Our target is a ricin B lectin domain-containing protein from Rhizophagus, possibly a single domain of it: MKFNFLLLLSTALTAVAQLSNETMIIQSSGSDLFWALDNIKVVLKPREQAANWTIIRYSGGNYILLLPYDIPKKSVQYNGPGKQLTVEKNLNTKWLFEPESELPELICSSKQTNMCATEDEECKVIALYNGAVPRQRWIFHKVH

We start from this 64-residue minibinder: MSEKKTYEELEPQFEAIGELYFQGKDPDEIIRAFVKKAGLDPKYQDDYLQMFLLVIAEMIKARQ

Co-folded model of the target and the binder:
């Protein structure tokens, strides 16, 4: 029991640091618009209406599950080329991106890796072929 | 069939091993080891992984 205080203090600090890295908001690289929900549809809205997103990294760190913070048991789903992203009761869609990146990043479906989240002219987030254009690049902000 | 454990049956155990995720361990590895240690049928390993990921998500929310 003589050194339990030091072990307890170290464990507590590690847990707090890890917790702050898993919830974020997602911003368009070219605007002040953020990922949000219109019912189950992923849309873009001003910061005041931004949704919070929980991420879980797995499969050796290569895949990320995107889950809305306020909706249990649902995740962001790729619905095929040209289709809007939705939040569904389904964890089958995994995403490829680096949430810790300091640069705007692509968010692409692991099911079809050349199809990436894209802002359209109607403020929807849709899946389009990777052109590496600004409307396909996203900035991740941690939420505390 | 009835041999697969439910989310509700496993939730407390998933909460206990969920600390391994926050320590940096891969959820795939955590669940593979858990299925073996708990004597669960490995044909349901992907289902158990999905249940575990949901528990991790709720643990993240609770820690905010």
């Amino acid at each position: 029991m003589k050194f339990n205080f030091l072990l307890l203090l170290s464990t507590a600090l590690t847990a707090v640091a890890q917790l702050s890295n898993e919830t974020m908001i997602i911003q368009s690289s070219g605007s002040d618009l953020f990922w949000a929900l219109d019912n189950i549809k992923v849309v873009l809205k001003p910061r005041e209406q931004a949704a919070n997103w929980t991420i879980i990294r797995y499969s050796g760190g290569n895949y990320i599950l995107l889950l809305p913070y306020d909706i249990p048991k649902k995740s962001v789903q790729y619905n095929g080329p040209g289709k809007q992203l939705t939040v569904e009761k389904n964890l089958n869609t995994k995403w490829l991106f680096e949430p810790e990146s300091e640069l705007p990043e692509l968010i692409c479906s692991s099911k079809q890796t050349n199809m990436c989240a894209t802002e359209d002219e109607e403020c929807k987030v849709i899946a389009l072929y990777n052109g590496a254009v600004p409307r396909q690049r996203w900035i991740f902000h941690k939420v505390h | 069939m009835s041999e697969k454990k439910t989310y509700e049956e496993l939730e407390p155990q998933f909460e206990a091993i969920g600390e391994l995720y926050f320590q940096g361990k891969d959820p795939d590895e955590i669940i593979r080891a858990f299925v073996k240690k708990a004597g669960l049928d490995p044909k349901y390993q992907d289902d158990y992984l999905q249940m575990f990921l949901l528990v991790i998500a709720e643990m993240i929310k609770a820690r905010q």

The site centers on a target strand running from T54 to S59, which offers the nonpolar I56, the aromatic Y58 and backbone groups free to hydrogen-bond. Around it, target loops carry S20, P68, Y69, K73, L91 and N92. The binder meets this surface with helix 3 and with the stretch from the end of helix 1 into helix 2.

All the structures and outcomes here come from computation, and none from experiment. We compare each mutant with the parent, the best design up to that point.

We begin with I60→K, in binder helix 3, which ranks worse than the parent. The isoleucine rests against target E22 and T54, and the mutant has no reliable bound arrangement. A flexible, charged lysine may be a poor substitute for compact nonpolar packing, even near a glutamate.

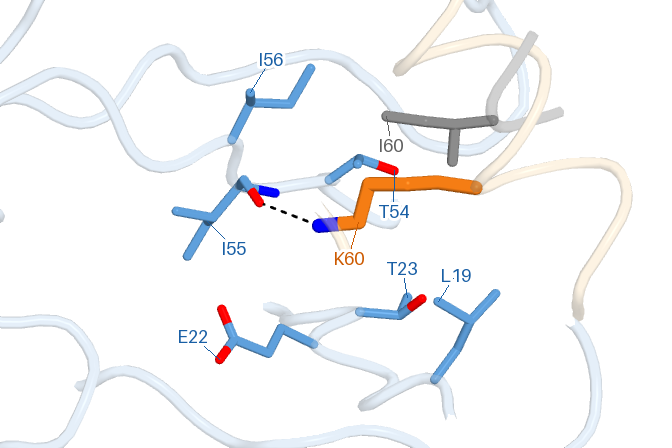
I60→K near target E22 and T54, with the old side chain gray, the new one orange and target residues blue. These views use one predicted model apiece and draw its polar contacts as dashes; a bond that most other predictions lack is treated as absent in the text.

With Q64→Y, at the binder's C-terminus, computed binding stays about the same. The glutamine lies against target Y69, and the tyrosine keeps that contact while also reaching target T23. The added contact brings no clear gain, so the parent stands.

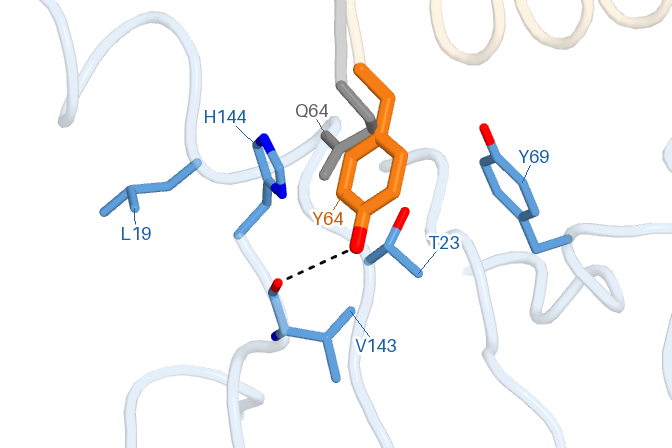
Q64→Y near target T23 and Y69.

Q64→N is predicted to improve binding and becomes the parent. The shorter amide leaves target Y69 and only grazes target T23, while the binder shifts on the site. So little contact does not explain the gain, which may come from the repositioning.

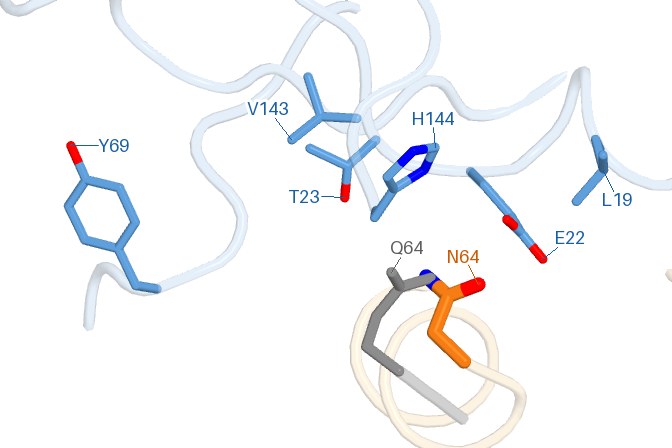
Q64→N near target T23 and Y69.

Y21→A, in helix 1, is predicted to destabilize the complex. The parent's tyrosine lies over target I56 and R57 and hydrogen-bonds to target N21 and R57. With alanine, the binder cannot be placed with confidence, plausibly because a methyl group supplies neither the ring's broad surface nor its hydroxyl. We keep the tyrosine.

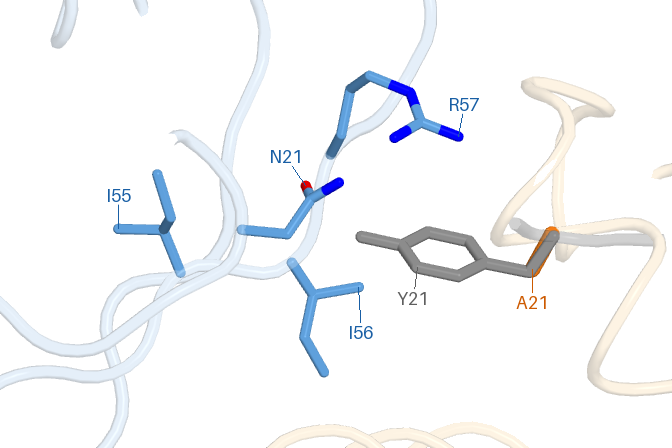
Y21→A overlaid on the parent's pose, with target N21, I56 and R57.

Computed binding goes down with I56→Q, in helix 3. Binder I56 sits against the target's own I56, and the glutamine mutant has no convincing pose. A polar amide probably pays to shed its water here and finds no partner on the hydrocarbon opposite.

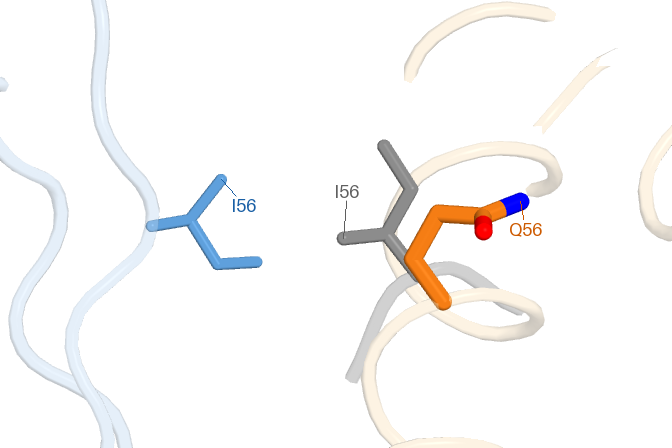
Binder I56→Q overlaid on the parent's pose, with target I56.

K61→N, near the end of helix 3, is predicted to stabilize the complex, and we carry it forward. In the parent, the lysine sits close to target K73, one positive charge beside another. The asparagine instead hydrogen-bonds to the backbone of target P68 and leans on target Y69. Both the relief of repulsion and the new contacts are likely to contribute.

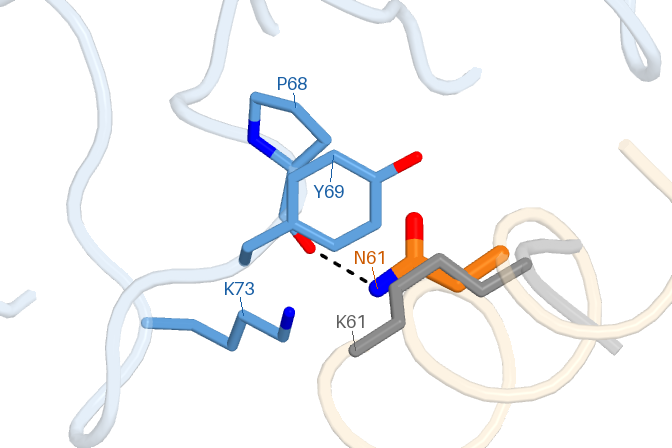
K61→N near target P68, Y69 and K73.

K25→D + L53→S ranks better and becomes the parent. In the loop after helix 1, the lysine scarcely reaches target R57, whereas the aspartate binds it through a backbone hydrogen bond, and a negative charge should suit an arginine neighbor. In helix 3, the leucine's packing against target I56, I64 and L91 gives way to a serine hydrogen bond with target Y58.

Elsewhere, binder D28 recovers the hydrogen bonds to target S59 seen in the starting design, and binder L49 returns to target Y58, while binder Q50 loses its bond to the backbone of target L91. We cannot credit either mutation alone.

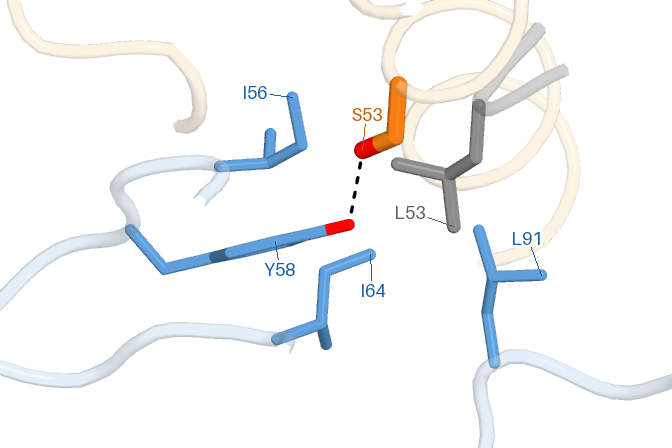
L53→S near target I56, Y58, I64 and L91.

The mutant D28→Y, in helix 2, is expected to be a far weaker binder. The aspartate hydrogen-bonds to both the backbone and the side chain of target S59, and with tyrosine no dependable pose emerges. This suggests a close fit between the small carboxylate and the serine that a bulky ring cannot reproduce.

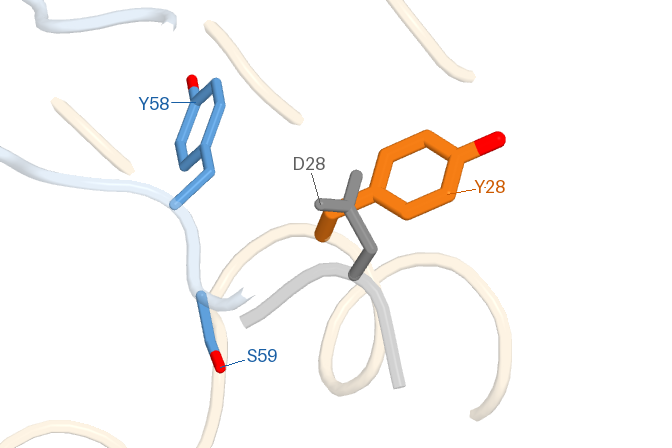
D28→Y near target Y58 and S59.

Q23→N + L54→D is predicted to impair binding severely. Binder Q23, in helix 1, has no lasting contact with the target, while binder L54, in helix 3, nestles against target K73 and L91. The mutant's placement is uncertain. Putting a charge against the target leucine is the likelier cause, although the mutations are not tested apart.

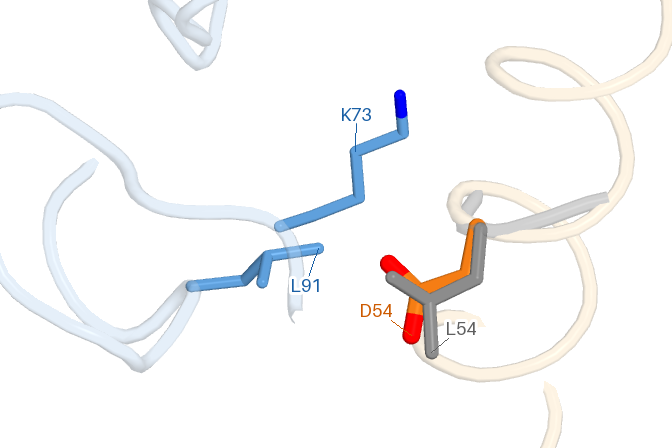
L54→D overlaid on the parent's pose, with target K73 and L91.

For Q23→E + I60→T, computed binding goes down sharply. Binder position 23 stays out of steady contact. At 60, the isoleucine's packing with target E22 and T54 dwindles to a light touch on T54, and binder E58 loses its salt bridge to target K73. Threonine may be too small and polar here, though the added charge at 23 could also matter.

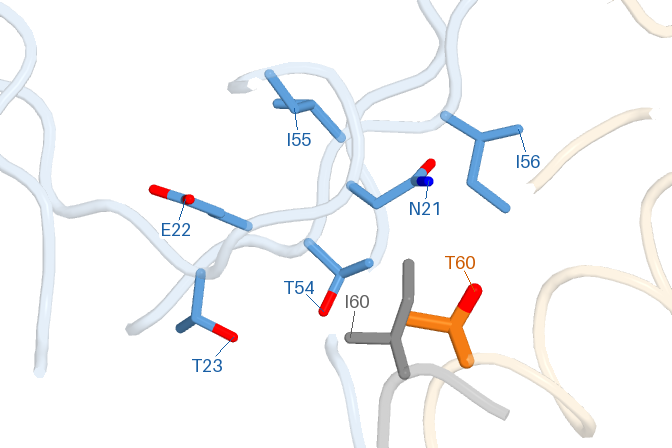
I60→T near target E22 and T54.

D26→E, in the loop before helix 2, is expected to give a stronger binder and joins the parent. The aspartate contacts only target S59, while the glutamate lies along target Y58 as well. Since the charge is unchanged, the extra reach of a methylene is the natural explanation.

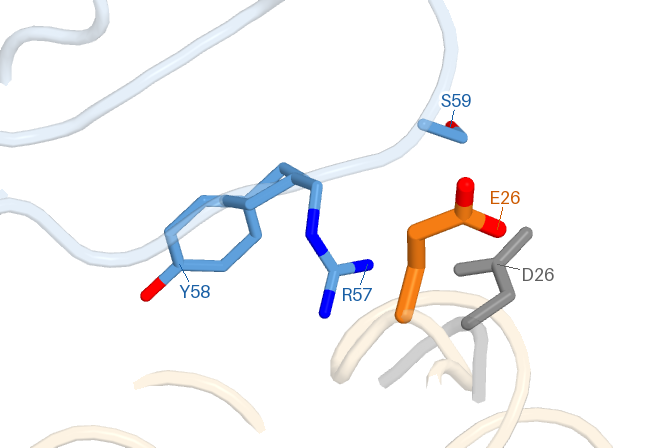
D26→E near target Y58 and S59.

E26→S + I60→F ranks far worse. The serine still meets target Y58 and S59, and the phenylalanine still meets target T54, so the local contacts explain little. Farther off, binder D25 and Q50 lose their hydrogen bonds to target R57 and N92, respectively, and binder N61 comes away from target Y69. The changes in size may disturb how the whole binder sits.

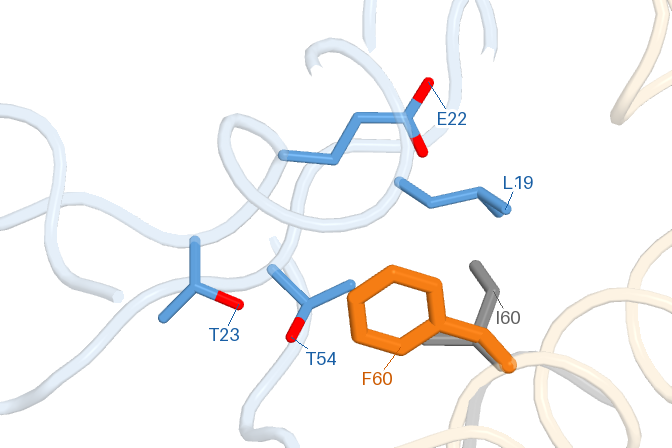
I60→F near target E22 and T54, with the parent overlaid on the new pose.

Q50→E + E58→Q, both in helix 3, ranks about level with the parent, which we retain. Position 50 stays against target L91 and trades a hydrogen bond to target N92 for one to the L91 backbone. Position 58 gives up its salt bridge with target K73. Either that bridge contributes little, or the mutations offset each other.

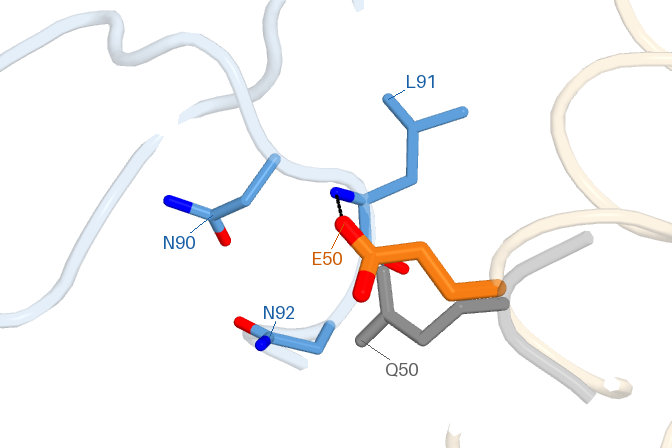
Q50→E near target L91 and N92.

Q50→A + A57→Y, also in helix 3, is predicted to destabilize the complex greatly. Alanine at 50 loses the bond to target N92 and only brushes target Y58 and L91. At 57, an alanine tucked against target K73 becomes a tyrosine that contacts target T54, I56, L67, I71 and P72 and hydrogen-bonds to the target backbone at P68, D70 and I71.

The binder moves, however. Its S53 gains packing with target Y58, but its G24 loses a backbone bond to target R57, and its E26 leaves target Y58 and S59. The new contacts apparently fail to repay these losses.

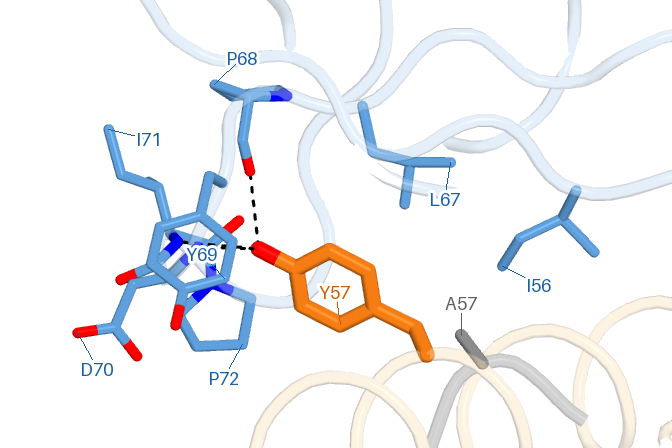
A57→Y near target I56 and L67 through P72.

Computed binding goes down steeply with P27→Y + D28→T, at the start of helix 2. Both parent residues press on target Y58, and the aspartate also hydrogen-bonds to target S59. The mutant has no trustworthy pose, which could reflect the missing carboxylate, a large ring replacing the compact proline, or both.

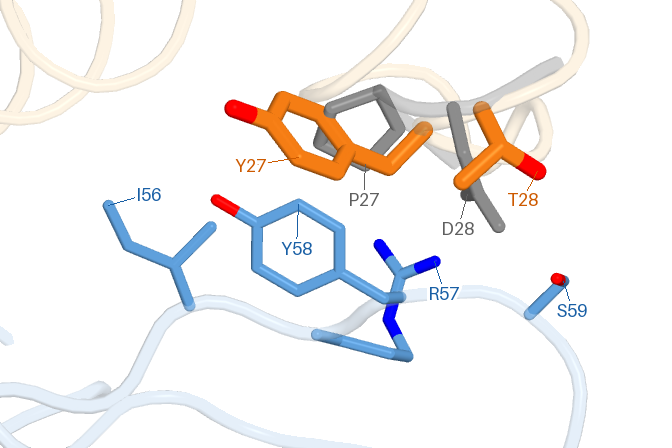
P27→Y + D28→T overlaid on the parent's pose, with target Y58 and S59.

D28→N is predicted to impair binding heavily. Asparagine is nearly the shape of aspartate, yet it loses the hydrogen bonds to target S59 and merely skims target Y58 and S59. The binder shifts, and its Y21, G24 and D25 all lose backbone bonds to target R57. New bonds from binder Y21 to target E22 and from binder E26 to the target S59 backbone do not compensate. We can infer that the carboxylate itself matters, perhaps by holding the neighboring loop in register.

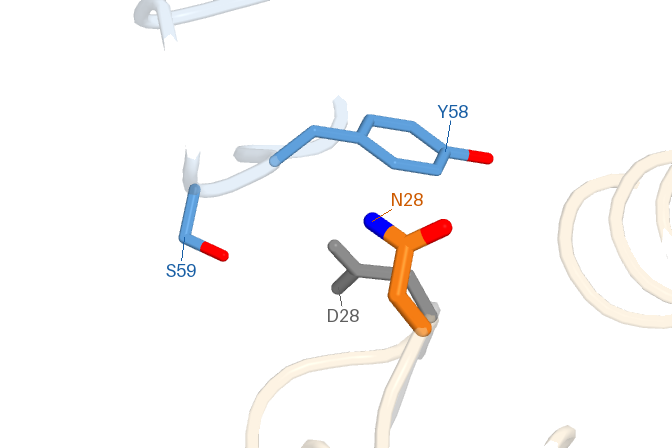
D28→N near target Y58 and S59, with the parent overlaid on the new pose.

D28→H + I60→M ranks far worse. It replaces both the aspartate bonded to target S59 and the isoleucine resting on target T54, and the complex cannot be modelled with confidence. The other mutants at 28 suggest that losing the aspartate is enough, so methionine's own effect remains unknown.

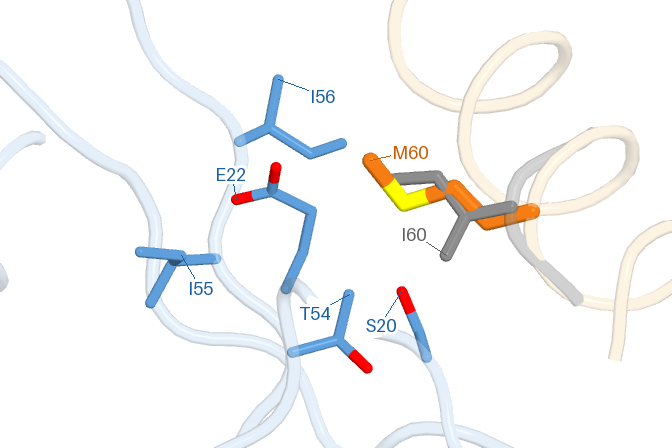
I60→M overlaid on the parent's pose, with target E22 and T54.

The best design therefore carries K25→D + D26→E + L53→S + K61→N + Q64→N. It ranks far better than the start, with a confidently predicted interface, and its sequence is: MSEKKTYEELEPQFEAIGELYFQGDEPDEIIRAFVKKAGLDPKYQDDYLQMFSLVIAEMINARN

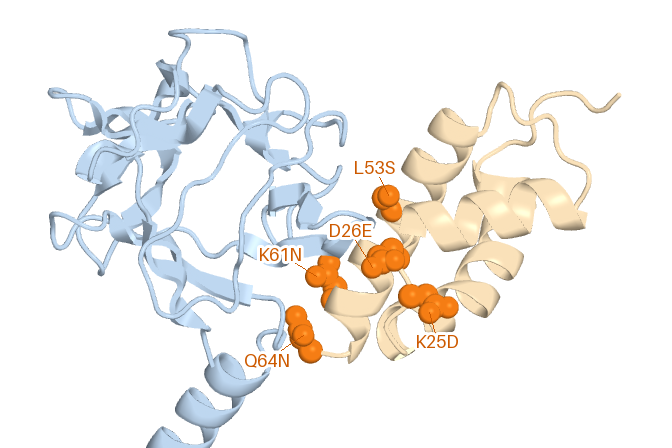
The final complex, with the target pale blue, the binder pale orange and side chains that differ from the start as orange spheres.

So what does this target want? The predictions favor a close fit to target R57, Y58 and S59. Binder Y21 provides an aromatic surface against target I56 and R57, the backbones of binder G24 and D25 bond to that arginine, and a glutamate at 26 and a proline at 27 cover target Y58. Aspartate at 28, bonded to target S59, is the clearest preference, since every mutant that replaces it ranks far worse.

Along helix 3, the predictions favor keeping nonpolar side chains: binder L49 on target Y58, L54 on target K73 and L91, I56 on target I56, and I60 on target T54. Small polar residues complete the interface, with binder S53 bonding to target Y58, N61 to the target P68 backbone, and N64, in the final model, to target S20. Binder positions 50 and 58 tolerate a joint exchange of amide and acid.

The predictions argue against a positive charge beside target K73 and against polar replacements at binder 54, 56 or 60. Large rings at binder 27, 57 or 60 also look unfavorable, although that evidence, like the evidence at 54, comes only from paired mutations. Throughout, they favor added contacts that leave the hold on target R57 through S59 intact.